A tryptophan, seated beside a tyrosine on a helix rich in acidic residues, marked one edge of the binding site on the target, a HEPN domain protein from Kyrpidia. Its partner was a helical minibinder of 89 residues. All structures were computer predictions, and every outcome was computed from the modelled interface rather than measured.

Target sequence: MRSKESIDRGVGPTCAKHIPYKDISQIARKDVRYWIQEAYEDISTAYFLKRAGKRKLESAFFAHLAVEKAIKSLVAQNTHEVPPKIHNLVELAKRAGLHTTQDQREFLLMLNVYEIEGRYPAERAKILARTPDSRFEEILEKASGFIQWCTQRIK

Starting binder: MKLKKSPEELIEIAKKNFTKEDLEELFKLQIEYRKNSFDEKKRKKLAKKLAEKFKKKGGLSDEEVEEFEEATFEILKNGAAIQEVLEEL

Here is the predicted structure of the unmutated complex.
């Protein structure tokens, strides 16, 4: 049994600005900071959509987008170039010069399935139909961990 | 710079005046906004589309819509705000 959503933050003055991984204000390069901030916002959206229960496939899409942007922050940092406009997470990790573990590569490969905005509706329906609810929970947990791992590599 | 009107005020307007179909359109605009990092021109077009929706559905004048432009950017940017509206439908 999973606990209640662990990243579900309350609202109001006692709830500090949520910074789930790292205080990004210390990142000097504006483009790197922009990409990782975008990633934090997208993973937050993914968790909200999962909690609501009606948009599980879109939750996974936002998790994909968040991981994509986290990797792009490292592409920008490590190559000093504008990250390429691609969505393949394994290719992006390679472009960033990341030394991922086998488990991380398998996760990135699996998460590529959920880049659904380029797919026909029938294909989306098949993906949803064969994705158990536990997979959506796994996606969010592993995506958050991967984004944290990326954030720790930002200088 | 703080906005004079907040995303929360726009969310309340949407709750009162938008249909479920309008909110699905809002969600599509958010997805497109999030997909277009660093494309300021496209992001501005998307925020204008949302602002025009508020003009049509919320009874806002042209001046009020212009005043809300930054808040409409925040709505498209902030998934929690959009999710809050969708949960009430």
């Amino acid at each position: 049994m999973r606990s209640k959503e662990s990243i579900d933050r309350g609202v109001g003055p006692t709830c500090a600005k949520h910074i789930p991984y790292k205080d990004i204000s210390q990142i000097a390069r504006k483009d790197v900071r922009y990409w990782i901030q975008e990633a934090y916002e997208d993973i937050s959206t993914a968790y909200f959509l999962k909690r609501a229960g009606k948009r599980k496939l879109e939750s996974a899409f936002f998790a994909h987008l968040a991981v994509e942007k986290a990797i792009k922050s490292l592409v920008a940092q490590n190559t000093h170039e504008v990250p390429p406009k691609i969505h393949n997470l394994v290719e992006l990790a390679k472009r960033a010069g990341l030394h991922t573990t086998q488990d991380q590569r398998e996760f990135l490969l699996m998460l590529n399935v959920y880049e659904i905005e380029g797919r026909y509706p029938a294909e989306r329906a098949k993906i949803l139909a064969r994705t158990p609810d536990s997979r959506f929970e796994e996606i969010l947990e592993k995506a958050s961990g991967f984004i944290q791992w990326c954030t720790q590599r930002i200088k | 710079m703080k906005l004079k009107k907040s995303p929360e005020e726009l969310i309340e307007i949407a709750k009162k005046n938008f249909t479920k179909e309008d909110l699905e359109e809002l969600f599509k605009l958010q997805i497109e906004y999030r997909k277009n990092s660093f494309d300021e021109k496209k992001r501005k077009k998307l925020a204008k589309k949302l602002a025009e929706k508020f003009k049509k559905k919320g009874g806002l004048s042209d001046e009020e819509v212009e005043e809300f432009e930054e808040a409409t950017f925040e709505i498209l940017k902030n998934g929690a705000a959009i999710q809050e509206v969708l949960e009430e439908l």

At the outset, the binder's second helix laid F27 and I31 against a hydrophobic patch formed by target L49, F61 and F62, while its R34 and K35 met acidic side chains. The following loop reached target Y34 and W35, and the fifth helix touched target F48. All mutations were in the binder, and each mutant was compared with the running best, initially the starting design.

The mutant R34N was predicted to bind far worse. Arginine had formed salt bridges with target E38, E41 and D42 and a hydrogen bond to the E38 backbone. Asparagine kept only the packing on F62 and a backbone hydrogen bond to K69, and the binder shifted. A short, neutral side chain presumably could not serve this acidic cluster.

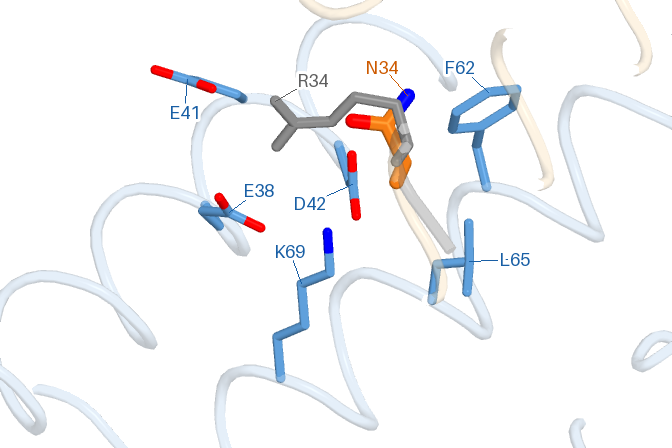
R34N near target E38, E41, D42, F62 and K69, with the old side chain in gray, the new one in orange and target residues in blue. These views use one predicted model apiece and draw its polar contacts as dashes; a bond that most other predictions lack is treated as absent in the text.

Together, I31M, S37N and I82M scored above the starting design and became the running best. Methionine 31 still packed on target F61 and F62 but touched E58 instead of E117. Asparagine 37 retained the contacts with W35 and E38 and traded a hydrogen bond to K69 for one to Y34. Position 82 had no steady contact before or after. The pose also moved, and binder K35 gained a salt bridge with target E115, so no single mutation could be credited.

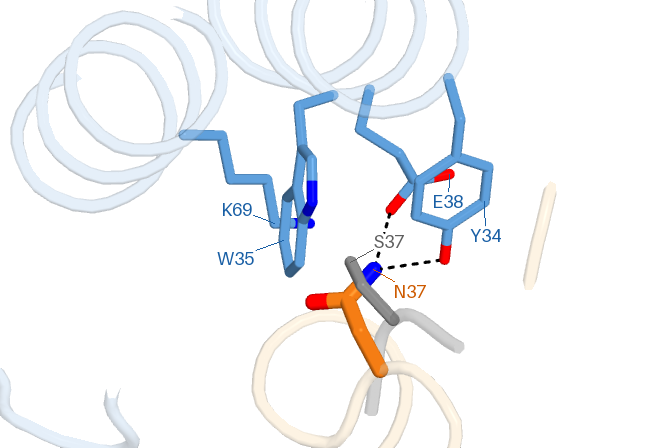
S37N beside target Y34, W35, E38 and K69.

F38M was predicted to destabilize the complex severely. The phenylalanine had rested against target Y34 and W35, whereas methionine found no lasting contact, and neighboring binder N37 lost its hydrogen bond to E38. A flat, rigid ring probably suited the aromatic pair better than a flexible chain did.

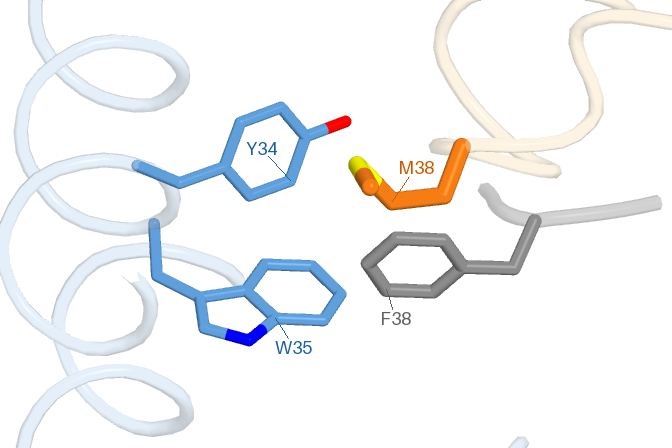
F38M beside target Y34 and W35.

With Q83A, the modelled interaction got weaker. Glutamine had packed on target F48, and alanine touched both F48 and L49, so the local contacts did not explain the decline. Further along the chain, binder L89 lost a backbone hydrogen bond to target K54.

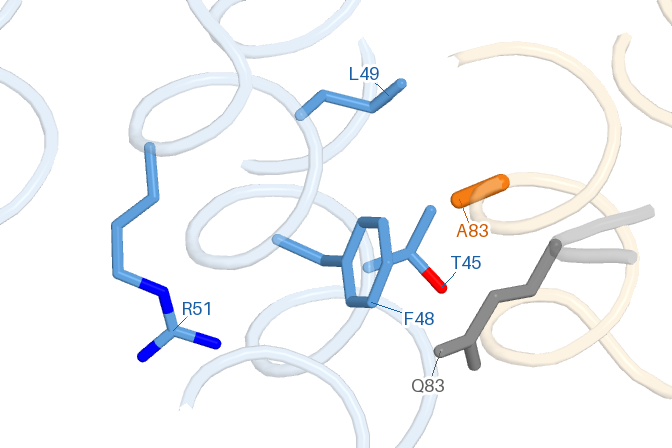
Q83A near target T45, F48, L49 and R51.

The triple mutant K35E, R43K and L86R scored far below the running best. It could not be placed on the target with confidence, leaving its contacts unknown. Previously, K35 had paired with target E115 and E117, R43 had only grazed Y34 and E38, and L86 had packed on F48. An acid facing acids and a charge replacing a hydrophobic contact were both plausible liabilities, but this mutant did not separate them.

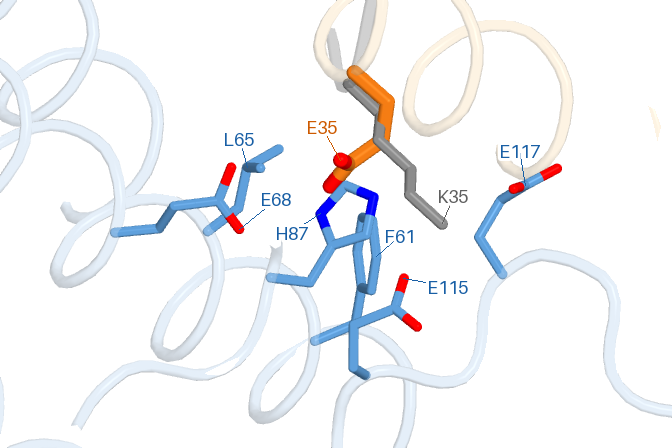
K35E near target H87, E115 and E117, with the mutant overlaid on the earlier design's pose.

M31H was predicted to bind much worse, and no reliable binding position emerged. Methionine had lain against target E58, F61 and F62. Isoleucine had also packed on the two phenylalanines, which suggested that they accommodated aliphatic side chains more readily than a polar imidazole ring.

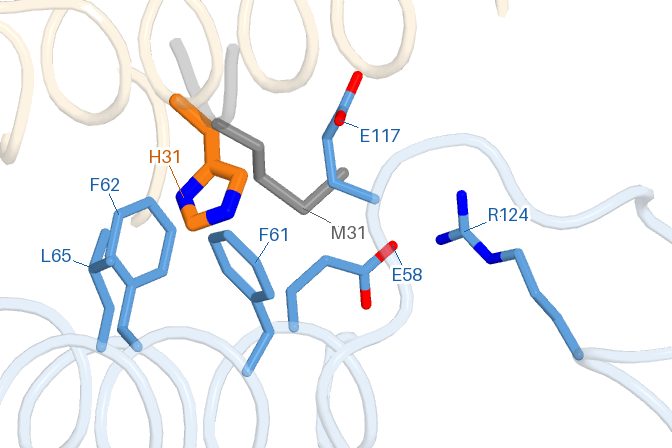
M31H near target E58, F61 and F62, superimposed on the earlier design's pose.

K35R was predicted to stabilize the complex and was carried forward. Like lysine, arginine formed salt bridges with target E115 and E117 and touched H87, but it also hydrogen-bonded to H87 and packed on F61 and L65. Its longer reach and broad guanidinium group probably added these contacts while preserving the positive charge. Elsewhere, binder F27 and M82 came to rest on target F62.

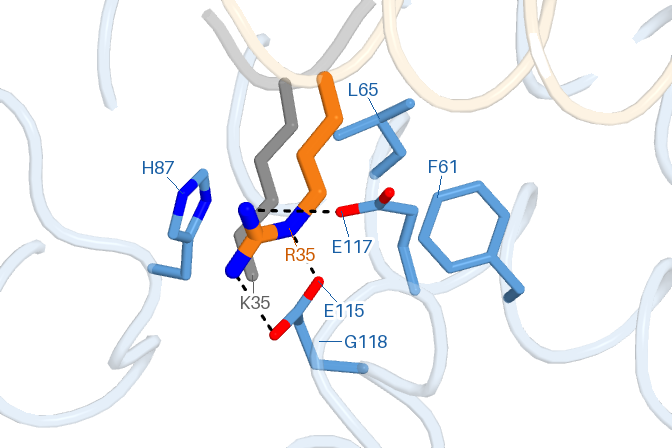
K35R among target F61, L65, H87, E115 and E117.

The mutant S6E scored below the running best. Neither serine nor glutamate at this loop position touched the target consistently, and the contacts offered no explanation.

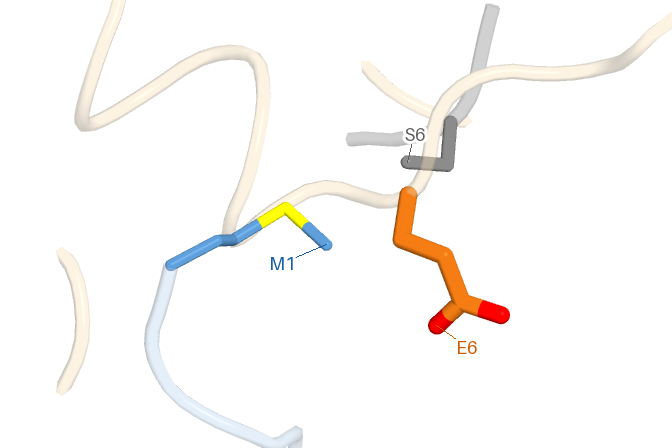
S6E with target M1.

The modelled interaction became far weaker with R35E. The mutant had no dependable pose, whereas arginine had engaged target F61, L65, H87, E115 and E117. Repulsion from the two glutamates was the likely cause, and this single mutation suggested that the acid at position 35 could have sufficed to undermine the earlier triple mutant.

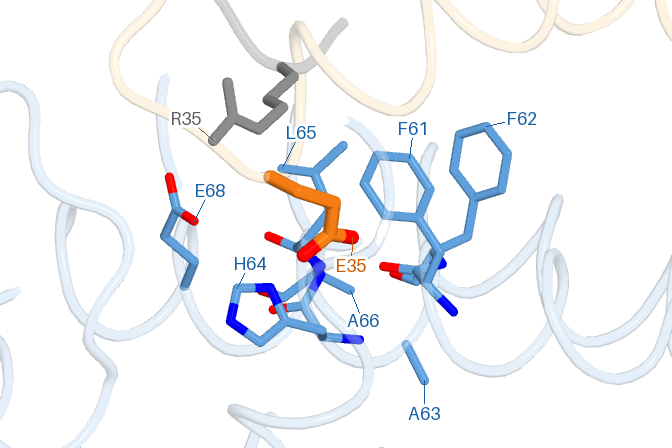
R35E near target F61, L65 and E68, laid over the earlier design's pose.

R34A was predicted to destabilize the complex greatly. As with asparagine, the salt bridges to target E38, E41 and D42 disappeared and the binder moved, leaving this residue with F62 packing and the backbone bond to K69. Binder R43 picked up a salt bridge with E38, apparently without compensating. Both replacements pointed to a need for a long, positive side chain.

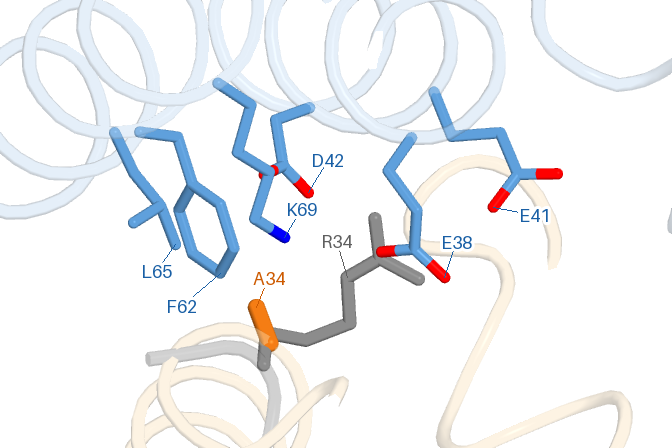
R34A facing target E38, E41, D42, F62 and K69.

N78G was predicted to bind better, and it became the running best. The asparagine had made no persistent contact, and glycine merely brushed target E41. The larger changes lay elsewhere: target E117 exchanged its salt bridge with binder R35 for one with K28 and gained packing from M31. Glycine may have let the loop relax and the binder settle differently, although the contacts did not establish this.

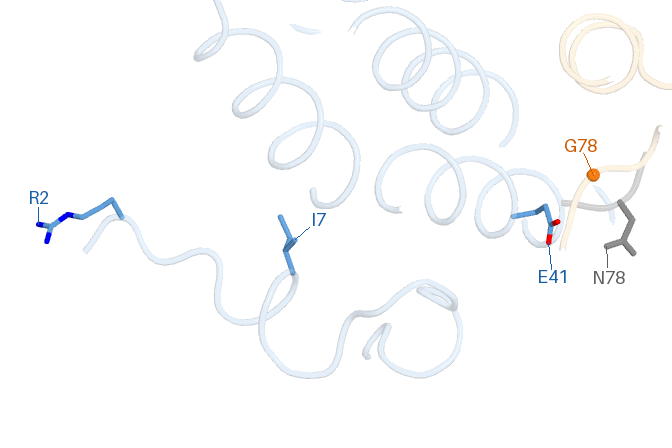
N78G near target R2, I7 and E41.

K20D scored far below the running best. Position 20 made no stable contact with either side chain, yet the pose shifted, binder E24 lost its salt bridge with target R55, and F27 moved from E58 and F62 to R55. Reversing a charge on the main binding helix may have acted indirectly, perhaps by making the binder more negative toward a largely acidic site.

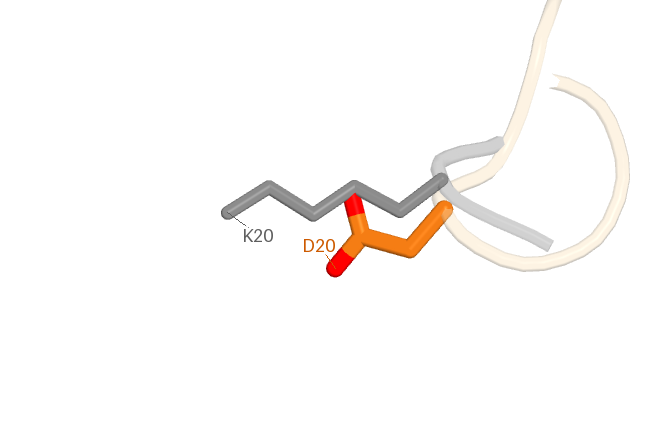
K20D, with the old binder laid onto the new pose and no target residue close enough to be drawn.

L89I left the predicted binding essentially unchanged and was not retained. The terminal leucine had scarcely reached target R55, while isoleucine packed on it and made backbone hydrogen bonds to K54 and R55. Such contacts at a presumably mobile chain end seemed to count for little.

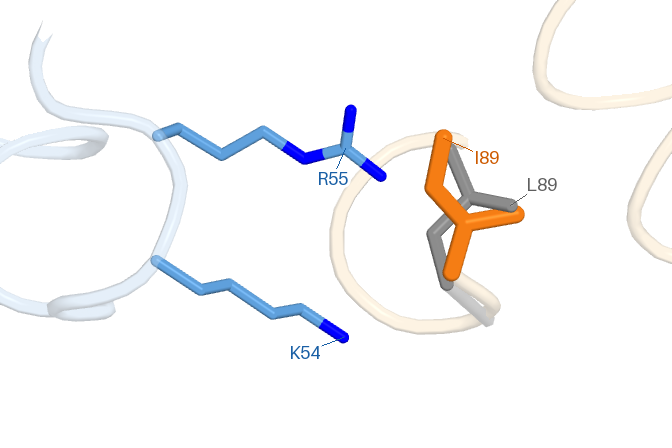
L89I beside target K54 and R55.

The mutant I75V scored level with the running best, which was kept. Neither residue at this site in the fourth helix had a steady target contact, consistent with tolerance of a small hydrophobic trim.

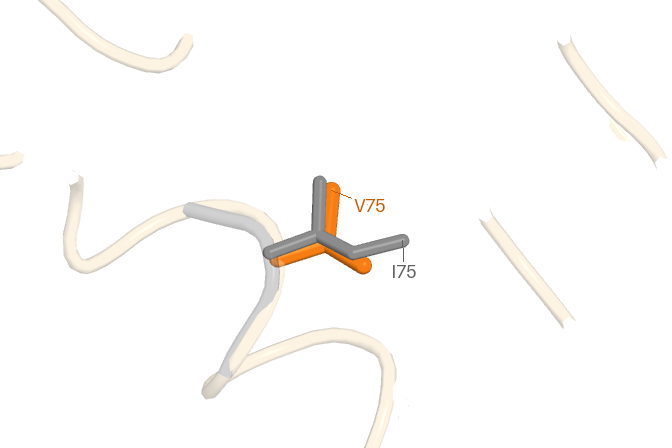
I75V, with no target residue near enough to be shown.

R35E, now on the background containing G78, was again predicted to bind far worse, without a trustworthy pose. Arginine here had a salt bridge with target E115 and still contacted F61, L65, H87 and E117. The repeated result supported the inference that this part of the target disfavored negative charge.

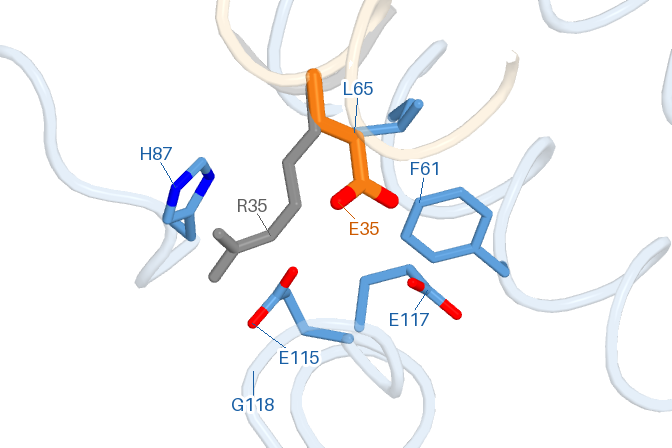
R35E near target F61, L65, H87, E115 and E117, overlaid on the earlier design's pose.

The best design overall carried I31M, K35R, S37N, N78G and I82M. It had a confidently modelled interface and was predicted to bind far better than the starting design.

Final binder: MKLKKSPEELIEIAKKNFTKEDLEELFKLQMEYRRNNFDEKKRKKLAKKLAEKFKKKGGLSDEEVEEFEEATFEILKGGAAMQEVLEEL

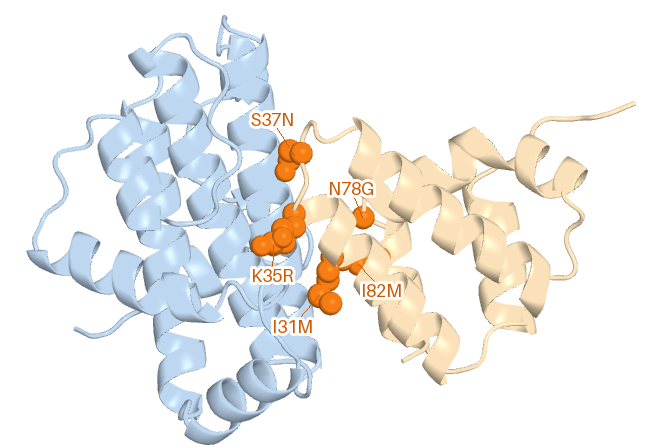
The whole final complex, with the target in pale blue, the binder in pale orange and side chains differing from the start as orange spheres.

Overall, the predictions favored a binder that covered target F61 and F62 with hydrophobic side chains and met the acids on either side with arginines. Binder R34 served target E38 and D42 while packing on E41, and R35 reached H87 and E115, doing better than lysine. Position 31 suited an aliphatic residue such as methionine, and position 38 an aromatic ring against target Y34 and W35. Glutamine was preferred to alanine at 83, and glycine to asparagine at 78.

Supporting contacts, not tested individually, came from binder F27 on target L49 and F62, M82 on F62, L86 on F48 and L49, N37 hydrogen-bonding to Y34, E38 and K69, and salt bridges from E24 to R55 and K28 to E117. The predictions argued against short neutral residues at 34, an acid at 35, histidine at 31 and methionine at 38. They also disfavored new acids at 6 and 20, even though neither position held a steady contact with the target.